Fitting a nanobody to a plant NTF2-related export protein

This site poses a problem of mixed chemistry. Its helices, strands and loops put aromatic and aliphatic side chains next to polar groups, so a binder has to cover greasy surface while replacing the hydrogen bonds those groups make with water. The target is an NTF2-related export protein from a flowering plant, possibly a single domain of it, and the binder is a nanobody. Every structure and binding change here is a computational prediction, not an observation.

Target sequence: MAETNKGRSEEEVARAFVNHYYHLFDNDRSSLSTLYNPTSLLTFEGQKIYGVEDIFNKLKQLPFDQCRHLISTVDSQPSSMAGGCGGILVFVSGSIQLHGEDHPLRFSQTFHLVPLPQGSFFIQNEMFRLNYG

Starting nanobody: QVQLQESGGGLVQAGGSLRLSCAASGRISDGLLLGWFRQAPGKEREFVTAIMWSVGYTNYADSVKGRFTISRDNAKNTAYLQMNSLKPEDTAVYYCAGVDAFLFAGENEYDYWGQGTQVTVSS

Predicted complex (target, then binder):
Amino acid sequence: MAETNKGRSEEEVARAFVNHYYHLFDNDRSSLSTLYNPTSLLTFEGQKIYGVEDIFNKLKQLPFDQCRHLISTVDSQPSSMAGGCGGILVFVSGSIQLHGEDHPLRFSQTFHLVPLPQGSFFIQNEMFRLNYG
Amino acid sequence: QVQLQESGGGLVQAGGSLRLSCAASGRISDGLLLGWFRQAPGKEREFVTAIMWSVGYTNYADSVKGRFTISRDNAKNTAYLQMNSLKPEDTAVYYCAGVDAFLFAGENEYDYWGQGTQVTVSS
């Protein structure tokens, strides 16, 4: 039978996004560039990186060639946009297991997903930080 | 690749209802965004509604909110568009279309398209 989503649509979109993003990162990192707008902004450990080309180059150069993200938490909330569009803020925490390393890296990451008029979402803003003791 | 086939179009009087179907076949990914578009004679094709296949998240154009409902049946690989309270301005060819749900591709770029089905609403 037909199914419609109610009450928690932003939370379900956020979970679908997180599954998609980290699958690509861990298995097909070159495809990540398709998720970004030419005007997207990534802040990586305090470094601001502007635009899809520079963001992709940064992510490609990370020493995470054989990594596996293990997600601990995913929080989300709707965001207000000009014109009342349904943006989604996503907060992720977890760990990154690198090949050959005994201790995983703990991290936090945020995304601001912005809808296109025809219903898909892209990453407008992103922040990433390793969590140290 | 996904293939899309619409059905259910026809002639209906204003105030009436009609249900369109979009049968999806081939490779249906969890990241599929399935939408309906329409094109009236002499006008540009416009977005009507879309549903994220994996989670059922829906989006509607303002002109159809409250009157149209999109849904899907994962067991039958079919999406439905229930159109209620139809108006003559809803007359158009309706197209089922698909694209990745998390993709910056420009505002009008769905990748997969059905052949269209005619809906005519008489006054």

Numbering is sequential along each chain, with no antibody scheme applied. At the start, the nanobody's CDR3 makes backbone hydrogen bonds to target Phe121 and Thr34, CDR2 rests on the helix carrying Val13, and framework Phe37 and Phe47 meet target Gln118. Each step makes its replacements in the nanobody, working from the running best.

The first step, Gly56 to Lys with Tyr57 to Gly in CDR2, is predicted to destabilize the complex severely. Gly56 has no steady contact, but Tyr57 covers target Ser9, Val13 and Phe121, and the variant cannot be placed with confidence. Losing the ring is a plausible cause, though the lysine may contribute.

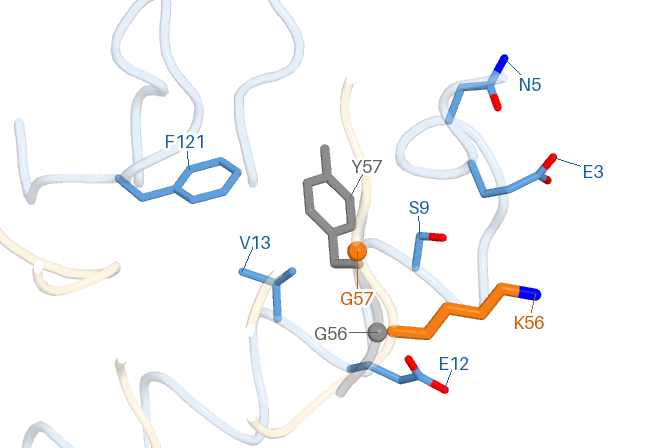
Tyr57 to Gly and Gly56 to Lys near target Ser9, Val13 and Phe121, with old side chains gray, new ones orange and target residues blue. Only one of the repeated predictions is pictured each time, with dashes for its possible hydrogen bonds; the description keeps to bonds found in a majority of the models.

Tyr57 to Phe with Tyr110 to Leu scores below the running best, still the starting design. Phe57 holds on to target Val13 and Phe121 but leaves Ser9. In CDR3, Tyr110 lies against target Gln118 and hydrogen bonds to its backbone, whereas leucine only grazes it. Binder Ala105 gains a backbone hydrogen bond to Gln118, apparently too little compensation.

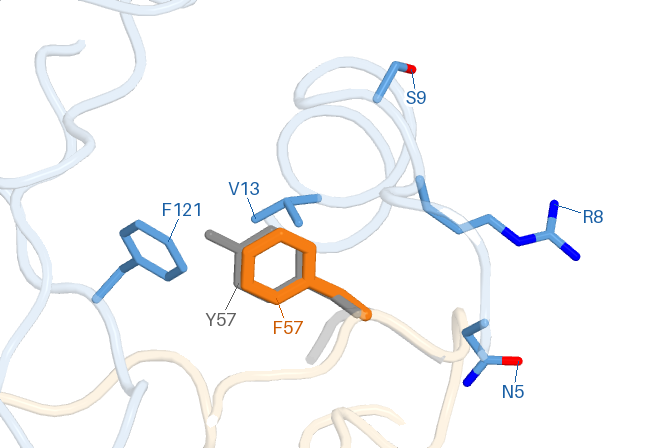
Tyr57 to Phe beside target Ser9, Val13 and Phe121.

Gly56 to Arg together with Phe102 to Arg is predicted to be strongly deleterious. Phe102, in CDR3, sits among target Val13, Ala16, Phe17, His20 and Phe121, and the variant has no reliable pose. A charge would be costly to bury in such a nonpolar patch, although the effect of Arg56 cannot be separated out.

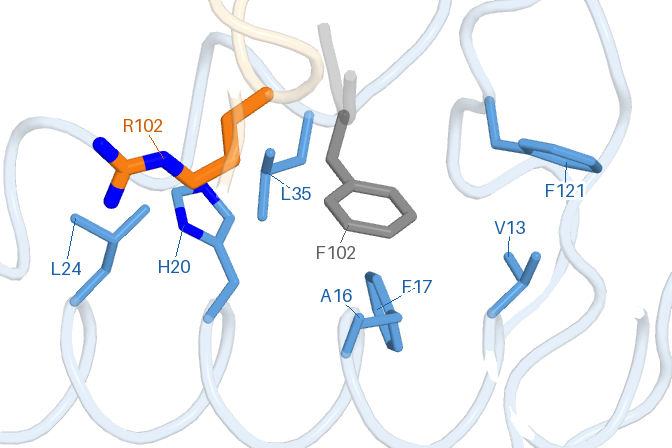
Phe102 to Arg, overlaid on the earlier pose, among target Val13, Ala16, Phe17, His20 and Phe121.

Next, Phe102 to Ile with Phe104 to Asn is predicted to destabilize the complex. Isoleucine keeps target Val13, Ala16 and Phe17 but not His20 or Phe121. Phe104 has a backbone hydrogen bond to target Thr34 and packs against Tyr36, Asn37, Pro38, Leu116 and Phe122; Asn104 has only a backbone bond to Ser120. The pose shifts, CDR2 loses several helix contacts, and binder Asp30 ends up near the like charge of target Glu12.

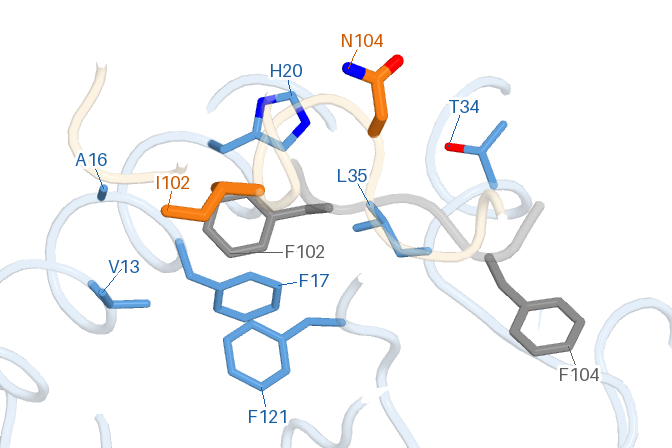
Phe102 to Ile and Phe104 to Asn, with target Phe17, His20, Thr34 and Phe121.

Met52 to Ile with Phe104 to Arg is predicted to be beneficial, and the pair becomes the running best. In CDR2, Ile52 keeps methionine's contact with target Phe121 and drops Val13. Arg104 gives up the phenylalanine's contacts and hydrogen bonds through its backbone to target Ser120 and Phe121.

The pose shifts here too, and CDR3 appears to slide along by one residue. Binder Phe102 takes over Ala101's backbone bond to target Phe121 and leaves Val13 and Phe17, while binder Leu103 moves onto Phe17. The gain may come from this arrangement, since the arginine side chain has no evident partner. Evidently a design can do without the ring at 104.

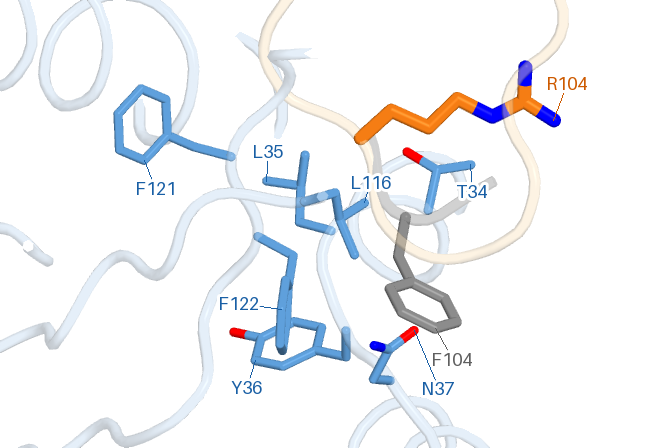
Phe104 to Arg near target Thr34, Tyr36, Phe121 and Phe122.

With Leu33 to Thr and Leu103 to Ile, the design scores far below the running best. Leu33 in CDR1 lies on target Gly119 and Ser120, and Leu103 on Phe17 and His20; with both replaced, no dependable pose emerges. Both new residues branch at the beta carbon, which may suit these spots poorly, but either could be responsible.

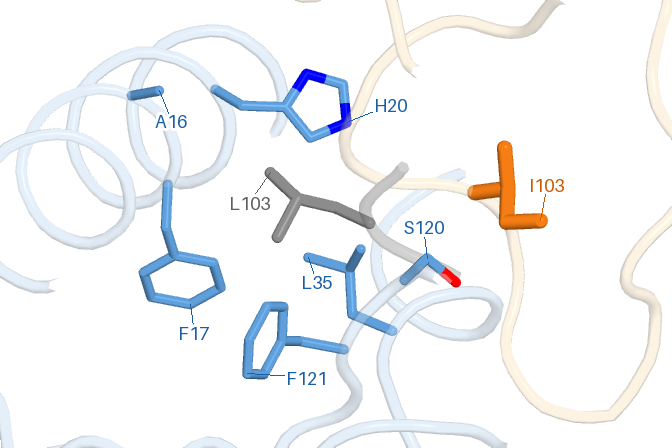
Leu103 to Ile beside target Phe17, His20 and Leu35.

Asp100 to Ser with Glu107 to Leu, both in CDR3, is predicted to stabilize the complex and is carried forward. Neither acid has a steady target contact, and nor does Ser100. Leu107, however, settles against target Ser120, and binder Phe102 gains side-chain packing on Phe121. The added packing may help, as may shedding two unpaired charges.

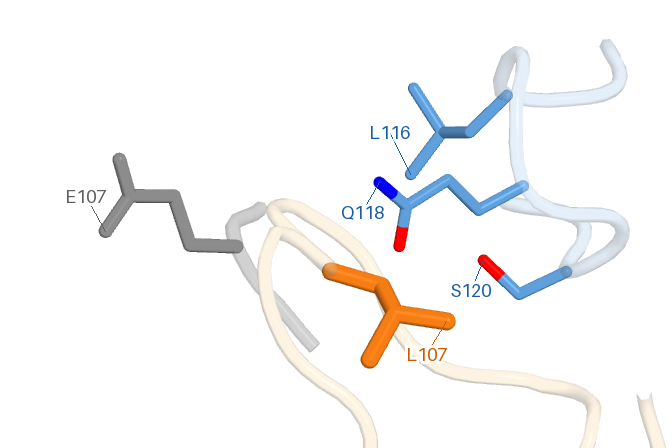
Glu107 to Leu near target Leu116, Gln118 and Ser120.

Gly106 to Trp with Leu107 to Arg is predicted to be highly deleterious. Glycine only skims target Leu116, and tryptophan, for all its bulk, only skims Tyr36. Arg107 loses most of leucine's contact with Ser120, though binder Asn108 gains packing on Gln118. Like glutamate before it, a charged residue at 107 fails to pack, and the loop may also miss glycine's flexibility.

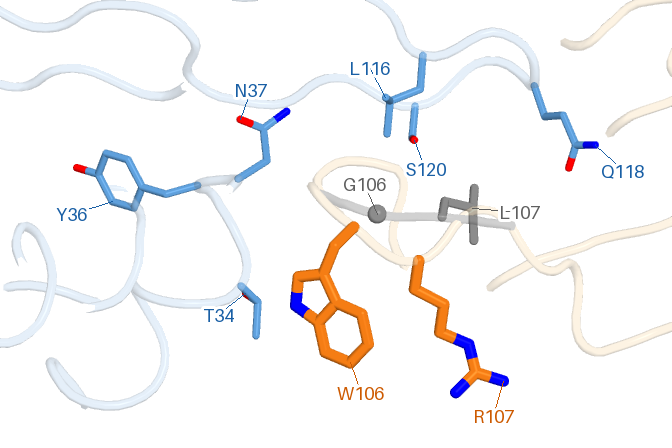
Gly106 to Trp and Leu107 to Arg, with target Tyr36, Leu116 and Ser120.

Ala101 to Ser with Asn108 to Asp scores above the running best and replaces it. Ala101 has no steady contact by now, whereas Ser101 packs against target His20 and hydrogen bonds to it, a natural pairing of hydroxyl and imidazole. Position 108 just brushes target Gln118 either way. Binder Asp30 also gains a hydrogen bond to His20, binder Val55 reaches target Ala16, and binder Leu103 reaches target Tyr21. The contacts point toward the serine, without isolating it.

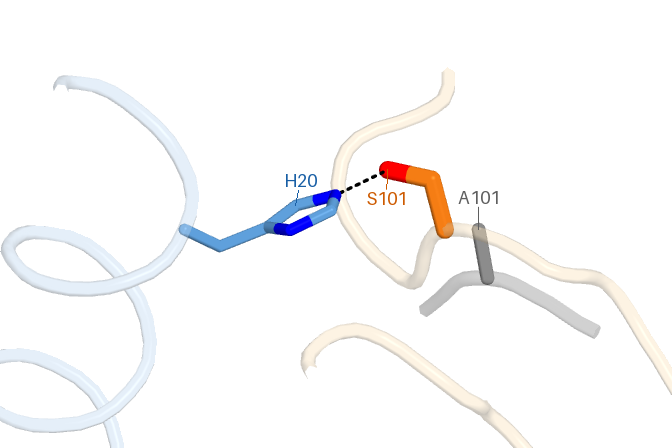
Ala101 to Ser beside target His20.

Ile52 to Tyr combined with Tyr110 to Gly is predicted to destabilize the complex greatly, and no convincing pose is found. Tyrosine may be too bulky where isoleucine, and earlier methionine, meets target Phe121. Glycine meanwhile removes the side chain that hydrogen bonds to the backbone of target Gln118.

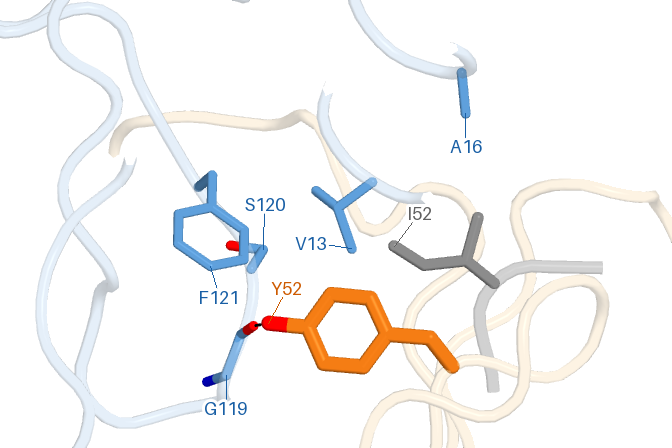
Ile52 to Tyr near target Val13, Ser120 and Phe121.

Tyr57 to Ser with Ser101 to Ala scores well below the running best. Serine hardly reaches target Ser9 and Val13 and leaves Phe121 altogether. Alanine cannot make the hydrogen bond to His20, and the contacts that arrived with Ser101, from binder Asp30, Val55 and Leu103, disappear too. This supports a role for the hydroxyl, though the missing ring probably shares the cost.

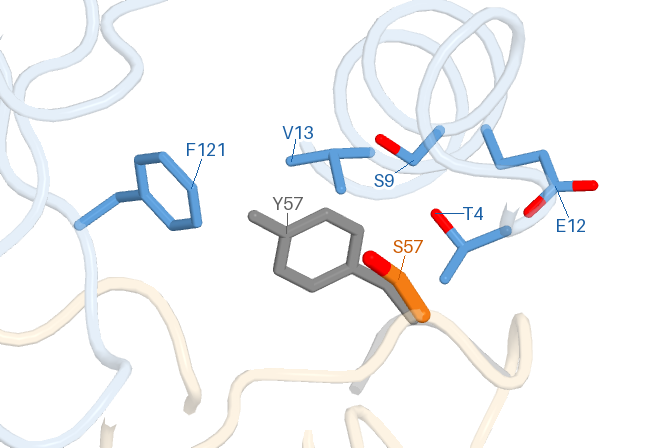
Tyr57 to Ser beside target Ser9, Val13 and Phe121.

A large destabilization is predicted for Leu103 to Tyr with Ala105 to Ser. Leu103 nestles among target Phe17, His20, Tyr21 and Leu35; tyrosine hydrogen bonds to His20 but loses Phe17 and Tyr21, and binder Asp30 and Ser101 lose their own bonds to the histidine. Ala105 occupies roughly Phe104's original place, bonding to the backbone of target Thr34 and packing against Tyr36, Asn37 and Phe122. Serine keeps only the bond. Both spots seem to prefer compact nonpolar side chains.

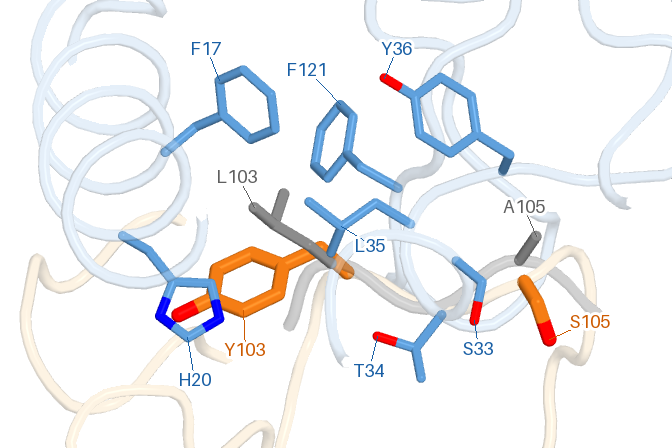
Leu103 to Tyr and Ala105 to Ser, with target Phe17, His20, Thr34 and Tyr36.

Leu33 to Ile with Leu107 to Tyr is predicted to be very deleterious. Ile33 keeps leucine's contacts with target Gly119 and Ser120, while Tyr107 moves off Ser120 onto Leu116 and Pro117. Binder Asp30 and Ser101 again lose their bonds to target His20. The larger ring may displace the loop, but the local contacts do not explain so large a drop.

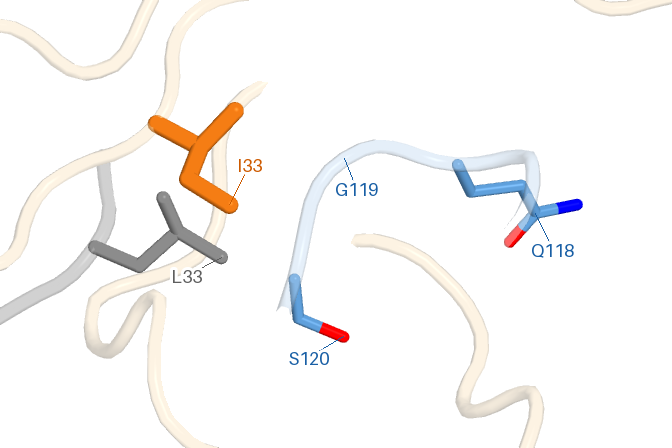
Leu33 to Ile beside target Gln118, Gly119 and Ser120.

Ala105 to Gly with Gly106 to Ser scores below the running best. Gly105 retains the backbone bond to target Thr34 and adds one to Asn37, but loses alanine's packing, as serine did. Ser106 comes no more into contact with target Leu116 than glycine does, and the hydrogen bonds to His20 lapse. The methyl at 105 seems to be worth keeping.

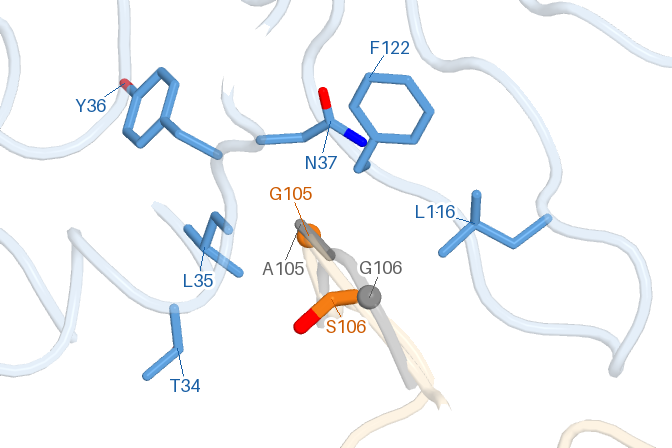
Ala105 to Gly and Gly106 to Ser near target Thr34, Asn37, Leu116 and Phe122.

Gly56 to Tyr with Asp108 to Asn is predicted to be deleterious. Tyr56 finds a new contact with target Asn5, and position 108 remains at the fringe of Gln118. However, binder Asp30 loses its bond to target His20, Ser101 stops packing there, and binder Val55 leaves target Ala16. A peripheral contact apparently does not repay those losses.

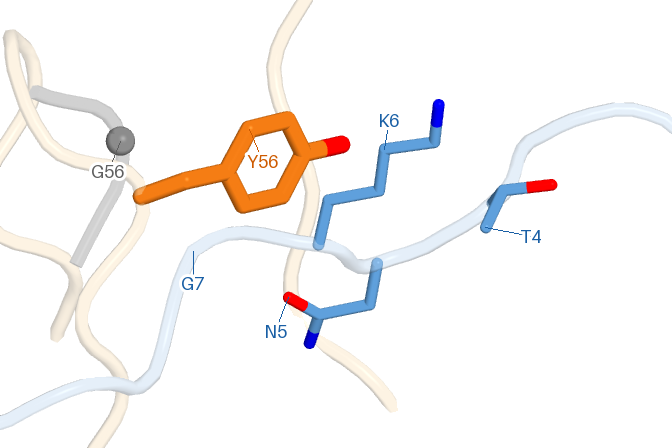
Gly56 to Tyr near target Thr4, Asn5 and Lys6.

The best design overall carries Met52 to Ile, Asp100 to Ser, Ala101 to Ser, Phe104 to Arg, Glu107 to Leu and Asn108 to Asp. It scores far above the starting nanobody, and its interface is predicted with confidence.

Final nanobody: QVQLQESGGGLVQAGGSLRLSCAASGRISDGLLLGWFRQAPGKEREFVTAIIWSVGYTNYADSVKGRFTISRDNAKNTAYLQMNSLKPEDTAVYYCAGVSSFLRAGLDEYDYWGQGTQVTVSS

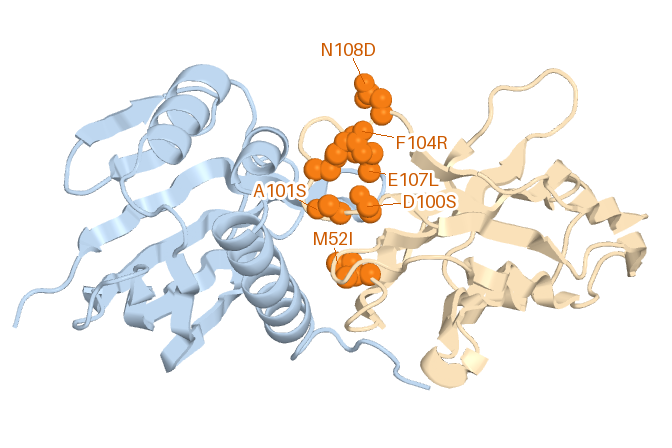
The whole final complex, with the target pale blue, the binder pale orange and side chains that differ from the start as orange spheres.

Because the replacements come in pairs, each preference below is an inference. The predictions favor a CDR3 whose backbone bonds to target Ser120, Phe121 and Thr34 through positions 102, 104 and 105. They favor nonpolar cover for target Val13, Ala16, Phe17, Tyr21 and Phe121, supplied by binder Tyr57, Phe102, Leu103 and a mid-sized residue at 52. Target His20 suits small polar partners, here binder Ser101 and Asp30. Alanine fits at binder position 105, leucines at 33 and 107 lie against target Ser120, and binder Tyr110 supplies a hydrogen bond to the Gln118 backbone.

The predictions argue against charge at binder positions 102 and 107, shrinking 57 or 110, tyrosine at 52, 103 or 107, and replacing Gly56 or Gly106, although those glycines make little or no contact. They also suggest rechecking target His20 after any replacement, since its contacts often lapse when the change is made elsewhere.